The target is methylated-DNA--[protein]-cysteine S-methyltransferase from the Parcubacteria group.

Target sequence (residues cited without a prefix): MEKEISFTERVQHLVRKIPSGETRSYKEVAIAAGSPGAARAVGTIMRNNYIPDIPCHRVVRSDGNVGGYNRGGTSRKEELLKKEGVDI

Starting antibody Fv (heavy chain H: and light chain L:, each numbered sequentially): VH: QITLKESGPTLVKPTQTLTLTCTVSGFSLTLYSVHWIRQPPGKALEWLGVILGSGSKNYNAAFMSRLTITKDNSKNQVVLTMNNMDPVDTATYYCARFDILIAAFDYWGQGTLVTVSS VL: DIQMTQSPSSLSASVGDRVTITCKASQDIRDTLAWYQQKPGKAPKLLIYDASNPETGVPDRFSGSGYGTDFTFTISSLQPEDIATYFCQQSGYNPFTFGQGTKLEIK

A model of the two together, with the target as the first chain:
């Protein structure tokens, strides 16, 4: 019963499951989605995501830099993470 | 075949450090997270923390000052270290694999009872 | 932390009965809710994930429903081998938290 879902769908599903109060790096999401070298593709998927249930703001760079956010830029992303208790 | 198995001491004295090892088989520690969860006798399960495929860690704040989780990917081992044990820490300790696609623990070790007493 | 309140704490029923267990989250967790079975002396076994999806190999008599804060687990026709403790677990917020369990016995 192998799922026929795309890499994009796997990434979206994984990101949806990141708990409030936590973050994951783009690389961590790529590894979990089965494509360890695909961190840039994860970034593209996050930039293109406007599905409200998918907390793209919880995906950050591995160096700790928050990175960009397609719904109000870096400062909106930082605001959301702070409200969730993430120490930036 | 996916398996996890906890090993380590079953009796620890108060103030001592507990070290438990989870040995896994049938999946890669670089691809799946492994969590530690305990169950005090007659009580609810308590989540302790996780080590991710990347090696990043998240701990339950209630235990974070005493808790360390590490792993060795090549040995298929995840290690829990908990300092300053107390009789209230008496519990069955489990390691479990979390499948993020289903957001649930799909495989658990058999558990090991750790008794903390003088 | 998200408190998971489970009802009832224990339950006694006959073979063939419909059994219903509820789980309430102290905050909206959407569908990030799983149900487990734990038989005496054994590790938990996953039955239901995403509130309503059965894990592979789980008998059809086990089902789940709910979204948000209120969740229900049902055994449609109780079998002798279903003697166990059942509990819910949320994965929407760190730390993951568990219901206190429902101990199910056969009359």
């Amino acid at each position: 019963m192998e799922k026929e879902i795309s890499f994009t769908e796997r990434v979206q599903h994984l990101v949806r499951k990141i708990p409030s109060g936590e973050t994951r790096s783009y690389k961590e999401v790529a590894i979990a989605a089965g494509s360890p070298g695909a961190a840039r593709a994860v970034g593209t998927i996050m930039r293109n995501n406007y599905i409200p249930d998918i907390p793209c703001h919880r995906v950050v760079r591995s160096d700790g830099n928050v990175g960009g956010y397609n719904r109000g830029g870096t400062s909106r992303k930082e605001e959301l993470l702070k409200k969730e208790g993430v120490d930036i | 075949q996916i398996t996890l198995k906890e090993s380590g001491p079953t009796l620890v004295k108060p103030t001592q450090t507990l070290t438990l090892t989870c040995t896994v088989s049938g999946f890669s520690l670089t691809l799946y997270s492994v969590h530690w969860i305990r169950q005090p006798p007659g009580k609810a399960l308590e989540w302790l923390g996780v080590i991710l495929g990347s090696g990043s860690k998240n701990y339950n704040a209630a235990f974070m000052s005493r808790l360390t989780i590490t792993k060795d990917n090549s040995k298929n081992q995840v290690v829990l270290t908990m300092n300053n044990m107390d009789p209230v820490d008496t519990a069955t300790y489990y390691c479990a694999r979390f499948d993020i696609l289903i957001a649930a623990f799909d495989y658990w070790g058999q558990g090991t009872l750790v008794t903390v007493s003088s | 932390d998200i408190q998971m309140t489970q009802s009832p704490s224990s339950l006694s029923a006959s073979v063939g009965d419909r059994v219903t267990i509820t789980c309430k989250a102290s905050q909206d967790i959407r569908d990030t809710l799983a149900w487990y079975q734990q038989k005496p002396g054994k590790a938990p076994k996953l039955l239901i994930y995403d509130a309503s999806n059965p894990e592979t190999g789980v008998p059809d008599r086990f089902s789940g429903s709910g979204y948000g804060t209120d969740f229900t687990f049902t055994i449609s026709s109780l079998q002798p081998e279903d003697i166990a403790t059942y509990f819910c677990q949320q994965s929407g917020y760190n730390p993951f938290t568990f219901g206190q369990g429902t101990k199910l016995e056969i009359k």

Every structure and effect here is computed, not measured, and rests on a model's assessment of the predicted interface.

## Mutant 1: H:N58T + L:D50E

H:N58 rests against target E22, and L:D50 forms a salt bridge with target K17. Predicted effect on the binder's hold: neither tighter nor looser. H:T58 only grazes G21, while the longer L:E50 keeps the bridge and hydrogen-bonds to the target's H13. Loss and gain may cancel, and the starting design remains the parent sequence.

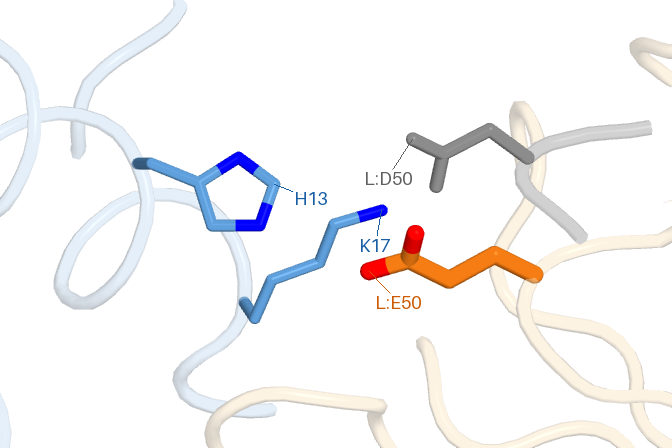
L:D50E beside target H13 and K17, with the old side chain gray, the new one orange and target residues blue. Here and below, any dashes link polar atoms that lie close in one sampled model; the discussion ignores those that don't recur across predictions.

## Mutant 2: H:L52E + H:S54N

H:L52 lies against R24, and H:S54 hydrogen-bonds to E28. What the pair does is sharply reduce predicted binding. No reliable pose emerges. Although glutamate could pair with R24, it may sacrifice nonpolar packing and repel nearby E28.

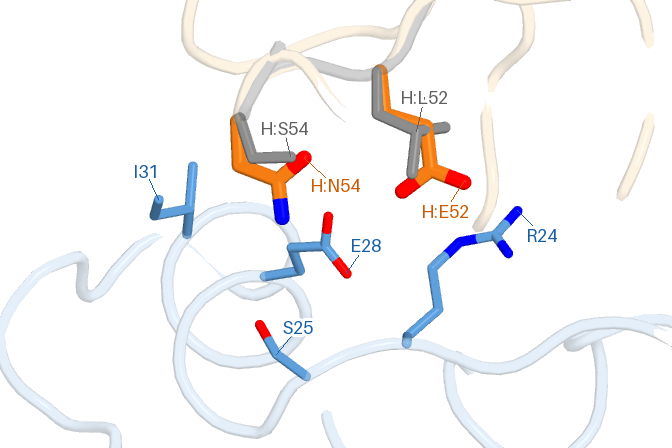
H:L52E + H:S54N overlaid on the parent pose, with R24, S25, E28 and I31.

## Mutant 3: H:S54Y + L:S91Q + L:Y93F

H:S54 bonds to E28, L:S91 brushes K17 and P19, and L:Y93 contacts S20. The binder bearing these replacements is predicted to stick far worse than the parent sequence. Its placement is uncertain. Enlarging both serines could crowd the interface, but neither replacement is isolated.

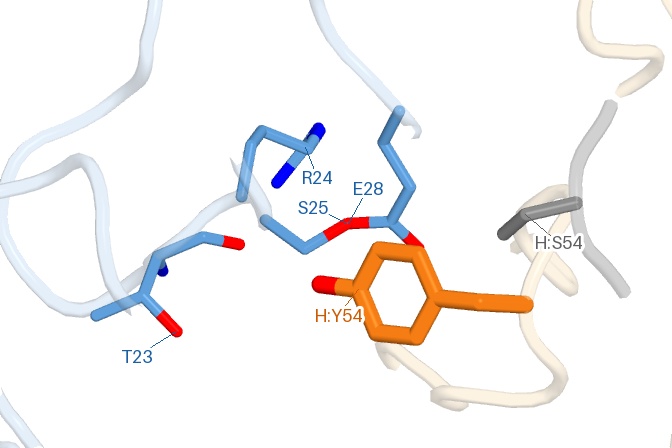
H:S54Y overlaid on the parent pose, with T23, R24, S25 and E28.

## Mutant 4: L:S91D

L:S91 makes only glancing contact with K17 and P19. Aspartate here strongly disfavors modelled binding. There is no dependable pose to explain why, but a charge may be costly to bury in this spot, even near a lysine.

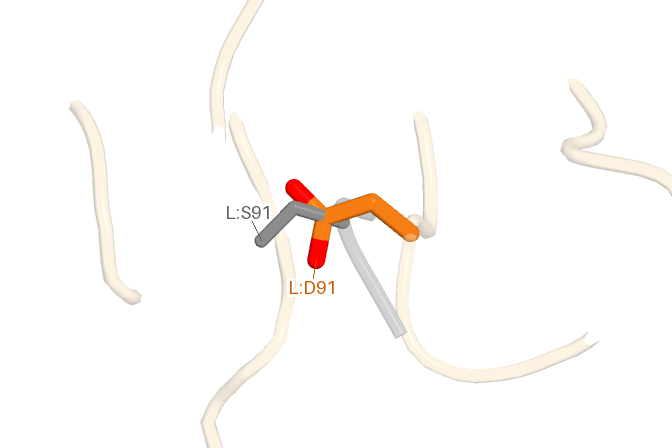
L:S91D, with no target residue close enough to draw.

## Mutant 5: H:L101H + H:A103E + L:N94R

H:L101 packs against target H13 and L14, H:A103 meets K17, and L:N94 hydrogen-bonds to E22. Set against the parent sequence, the mutant's computed binding is far inferior. Its contacts cannot be assigned. Putting polar groups at two nonpolar contact positions plausibly outweighs any new charge pairing.

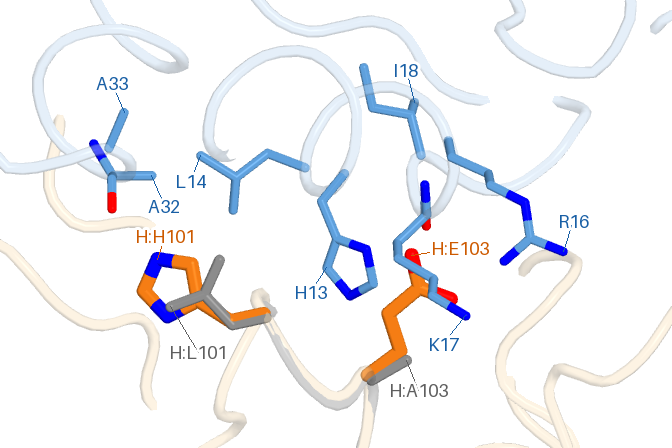
H:L101H + H:A103E overlaid on the parent pose, near target H13, L14 and K17.

## Mutant 6: H:I100L + L:Y93Q

H:I100 touches L14, and L:Y93 lies on S20. Predicted effect on the hold: much tighter, making this the parent sequence.

H:L100 packs against K17, I18 and R24, while L:Q93 stays on S20. Elsewhere, H:F98 gains P19 and H:N58 hydrogen-bonds to the G21 backbone. H:L52 trades R24 for E22, and H:S54 loses its bond to E28. Leucine branches farther from the backbone than isoleucine, which may seat the loop better, although the two replacements are not tested separately.

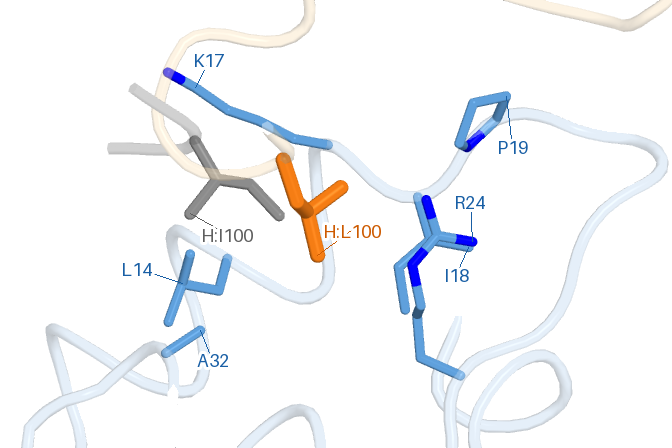
H:I100L among L14, K17, I18, P19, R24 and A32.

## Mutant 7: H:S33F + H:I102L + L:N94I

H:S33 skims R24, H:I102 skims K17, and L:N94 hydrogen-bonds to E22 and the S20 backbone. What these replacements do is greatly reduce predicted binding.

H:F33 reaches R24 and E28, and H:L102 remains marginal. L:I94 keeps the backbone bond but has no polar side chain for E22. H:N58 switches its bond from G21 to E22, while H:L52 leaves E22 and H:F98 leaves P19. The added aromatic contact apparently cannot repay these disruptions.

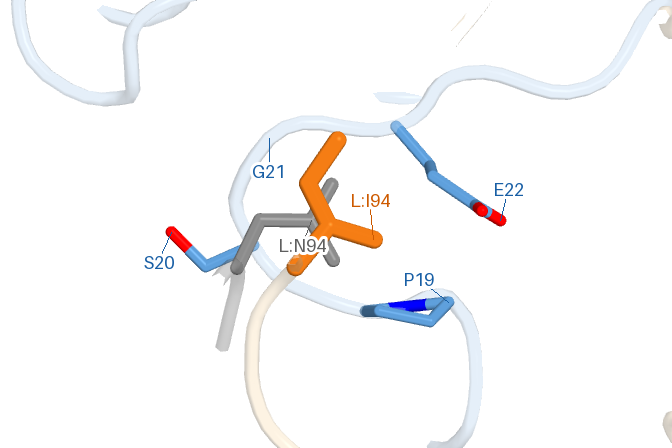
L:N94I beside P19, S20, G21 and E22.

## Mutant 8: H:F98T + H:I102L

H:F98 sits against P19, and H:I102 just reaches K17. This binder is expected to stick worse than the parent sequence. Neither new residue holds a steady contact, and the pose shifts: H:L52 and H:S54 return to their starting partners, H:N58 loses its G21 bond and H:L100 loses K17. The ring against proline may help maintain the parent arrangement.

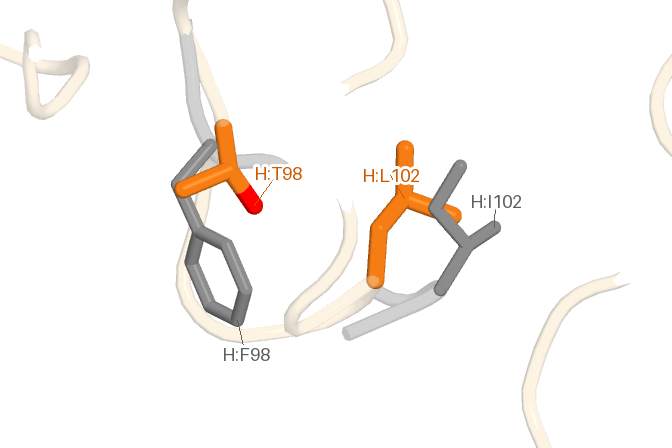
H:F98T + H:I102L, with the parent binder overlaid on the new pose and no target residue close enough to draw.

## Mutant 9: H:L31D + L:S91G + L:G92Y

H:L31 contacts I31, L:S91 grazes P19, and L:G92 shares a backbone hydrogen bond with S20. Together the replacements have a neutral influence on predicted binding, so the parent sequence stays. All these contacts persist, and the H:G53 backbone gains a bond to E28. Tyrosine is probably tolerated because the S20 bond uses only main-chain atoms.

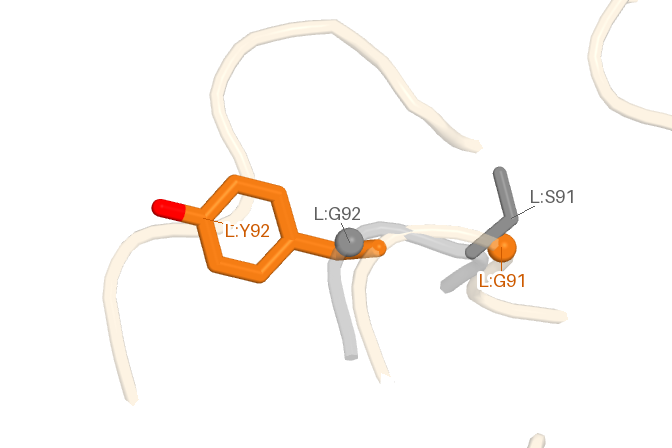
L:G92Y + L:S91G, with no target residue within drawing range.

## Mutant 10: H:L52Y + L:Q93F

H:L52 lies along E22 and T23, and L:Q93 meets S20. Compared with the parent sequence, predicted binding is far inferior. The model finds no settled pose. Tyrosine may be too bulky for the leucine's site, or phenylalanine may suit polar S20 poorly.

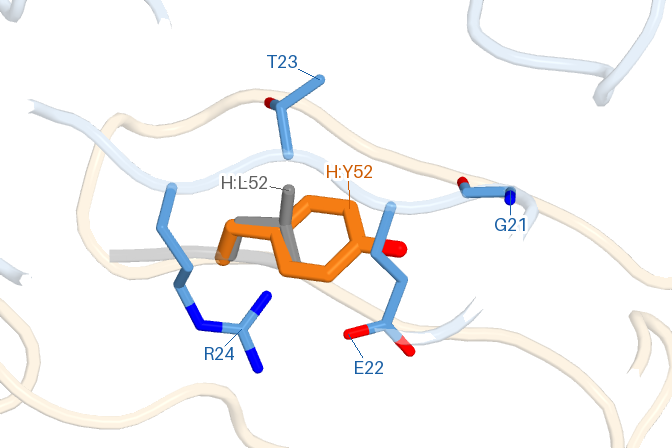
H:L52Y overlaid on the parent pose, with G21, E22, T23 and R24.

## Mutant 11: H:V50L + H:L100V + H:L101E

H:V50 touches E22, H:L100 spans K17, I18 and R24, and H:L101 packs against L14 while its backbone bonds to K17. Predicted effect on the hold: much looser. No trustworthy contacts emerge. Valine may fall short of leucine's partners, and glutamate is an unlikely match for hydrophobic L14.

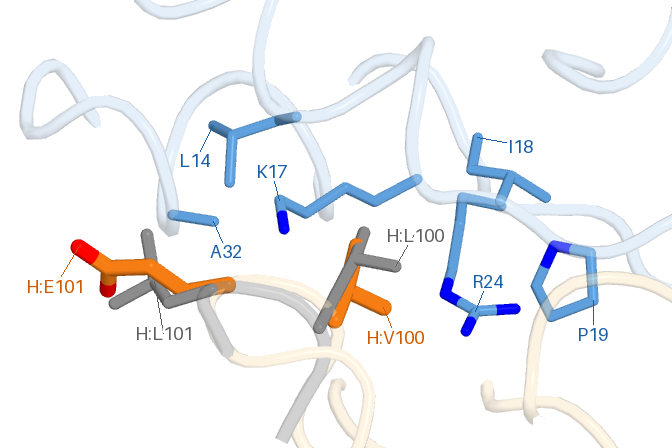
H:L100V + H:L101E near L14, K17, I18 and R24.

## Mutant 12: H:I102D + L:R30W + L:Q93L

H:I102 brushes K17, L:R30 hydrogen-bonds to the R16 backbone, and L:Q93 rests on S20. What this set does is cut computed binding steeply. The binder cannot be placed reliably. Losing arginine's long, flexible hydrogen-bond donor is one possible cause.

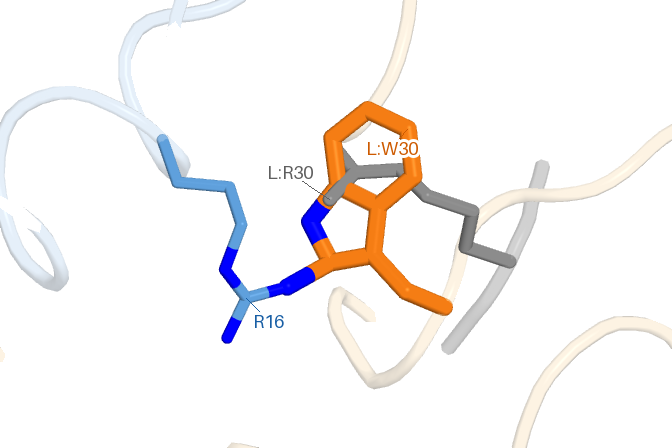
L:R30W beside R16.

## Mutant 13: H:S54V + H:A103G + L:G92Y

H:S54 now only grazes E28, H:A103 packs against K17, and L:G92 bonds to the S20 backbone. The binder bearing these replacements is predicted to stick better, and it becomes the parent sequence.

H:V54 nestles against S25, V60 and S62. H:G103 scarcely reaches K17, and L:Y92 retains the backbone bond. Valine's compact nonpolar contact is the likeliest contributor, though no mutant isolates it.

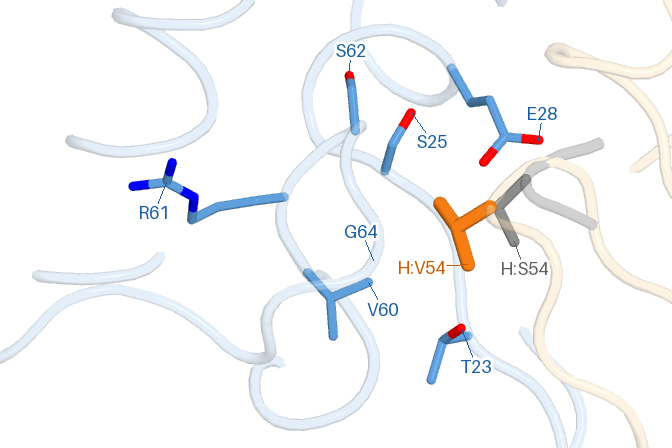
H:S54V near S25, E28, V60, S62 and G64.

## Mutant 14: H:L31N + L:Q93K + L:F96W

H:L31 contacts E28 and I31, L:Q93 touches S20, and L:F96 lies against P19. This combination strongly disfavors predicted binding. Without a credible pose the cause stays open, but tryptophan may overfill the space beside P19.

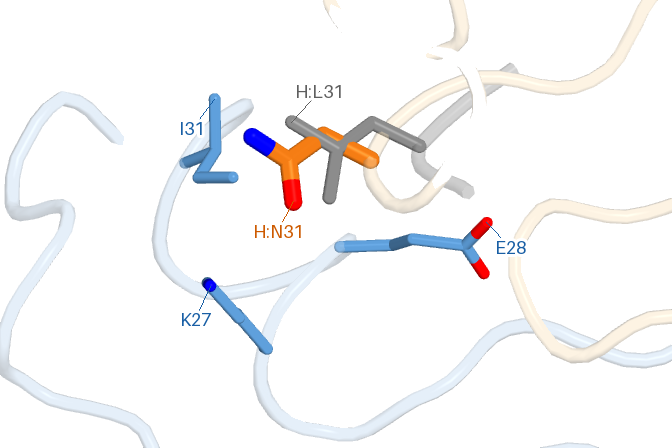
H:L31N beside K27, E28 and I31.

## Mutant 15: L:D50L + L:S91N + L:N94D

L:D50 pairs with K17, L:S91 skims P19, and L:N94 runs along S20, G21 and E22. Set against the parent sequence, modelled binding is far inferior. The pose is unresolved. Leucine cannot form the salt bridge, L:D94 may repel E22, and L:N91 may crowd its site.

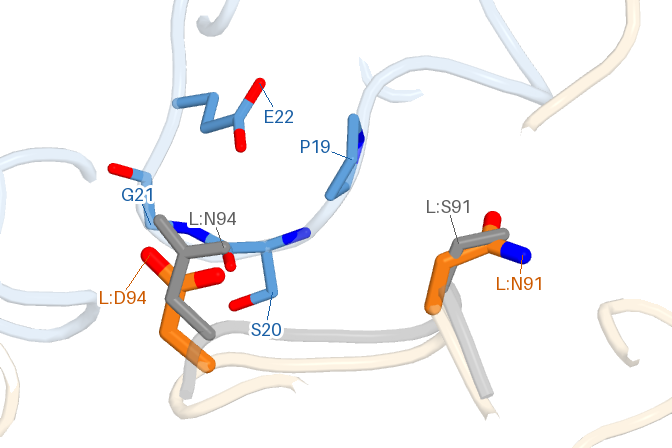
L:N94D + L:S91N overlaid on the parent pose, with P19, S20, G21 and E22.

## Mutant 16: H:F98W + H:L100K

H:F98 meets P19, and H:L100 fits against K17, I18 and R24. Predicted effect on the hold: far looser. H:W98 has no stable partner, H:K100 only brushes its surroundings, and H:L101 loses its backbone bond to K17. Lysine probably fits badly in a partly hydrophobic site flanked by positive K17 and R24, and the lost proline contact may add to the cost.

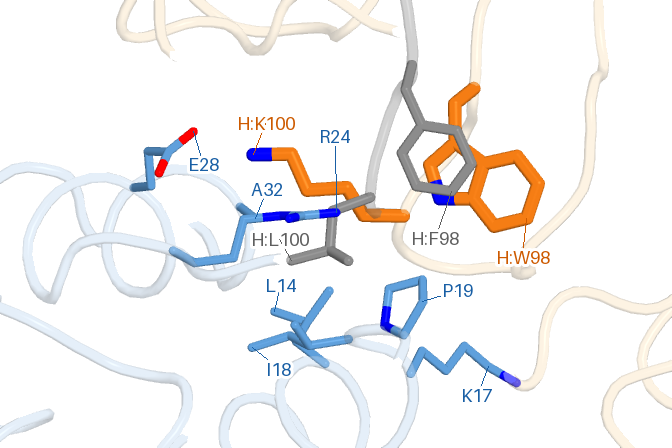
H:L100K + H:F98W near L14, K17, I18, P19 and R24.

## Mutant 17: H:S56L

H:S56 makes only slight contact with D87. What this replacement does is boost predicted binding, and it is carried forward. H:L56 packs against V86, H:N58 gains G85 and H:L100 gains L14, although H:L101 loses its backbone bond to K17. Leucine probably helps by reaching a hydrophobic surface that serine cannot use.

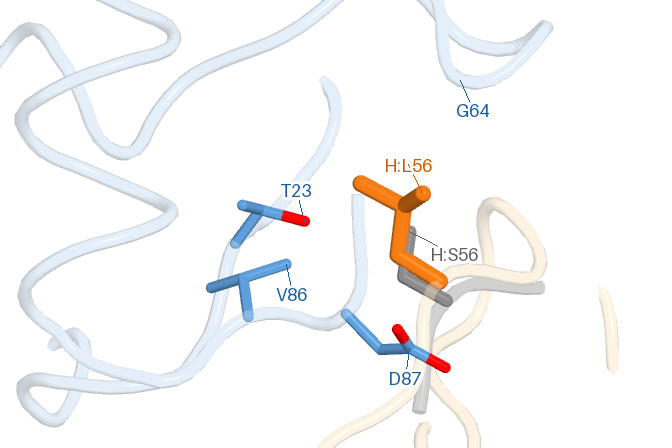
H:S56L among T23, G64, V86 and D87.

## What the target wants

Mutant 17 is the overall best, with far better predicted binding than the start and a confidently modelled interface. It carries H:S54V + H:S56L + H:I100L + H:A103G + L:G92Y + L:Y93Q.

Final sequence: VH: QITLKESGPTLVKPTQTLTLTCTVSGFSLTLYSVHWIRQPPGKALEWLGVILGVGLKNYNAAFMSRLTITKDNSKNQVVLTMNNMDPVDTATYYCARFDLLIGAFDYWGQGTLVTVSS VL: DIQMTQSPSSLSASVGDRVTITCKASQDIRDTLAWYQQKPGKAPKLLIYDASNPETGVPDRFSGSGYGTDFTFTISSLQPEDIATYFCQQSYQNPFTFGQGTKLEIK

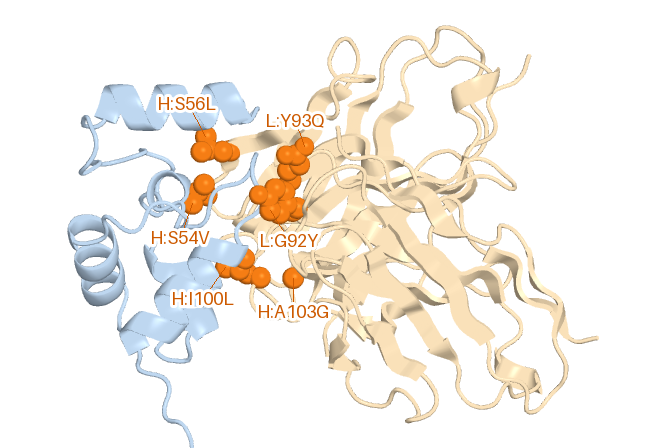
The final complex, with the target pale blue, the binder pale orange and side chains that differ from the start as orange spheres.

The predictions favor moderately sized nonpolar side chains on the heavy chain: H:L100 and H:L101 against the L14, K17 and I18 patch, H:L52 along E22 and T23, H:V54 by V60, and H:L56 on V86. Phenylalanines at H:98 and L:96 suit P19.

On the light chain they favor polar anchors: an acid at L:50 for K17, arginine at L:30 for the R16 backbone, and asparagine at L:94 for E22. The backbones of L:92 and L:94 hold S20, with glutamine between them, and L:91 is best kept small and uncharged.

They disfavor aspartate at L:91. Less certainly, because these replacements come in combinations, they also disfavor charges at H:52, H:100 and H:101, tryptophan beside P19, and giving up the polar anchors.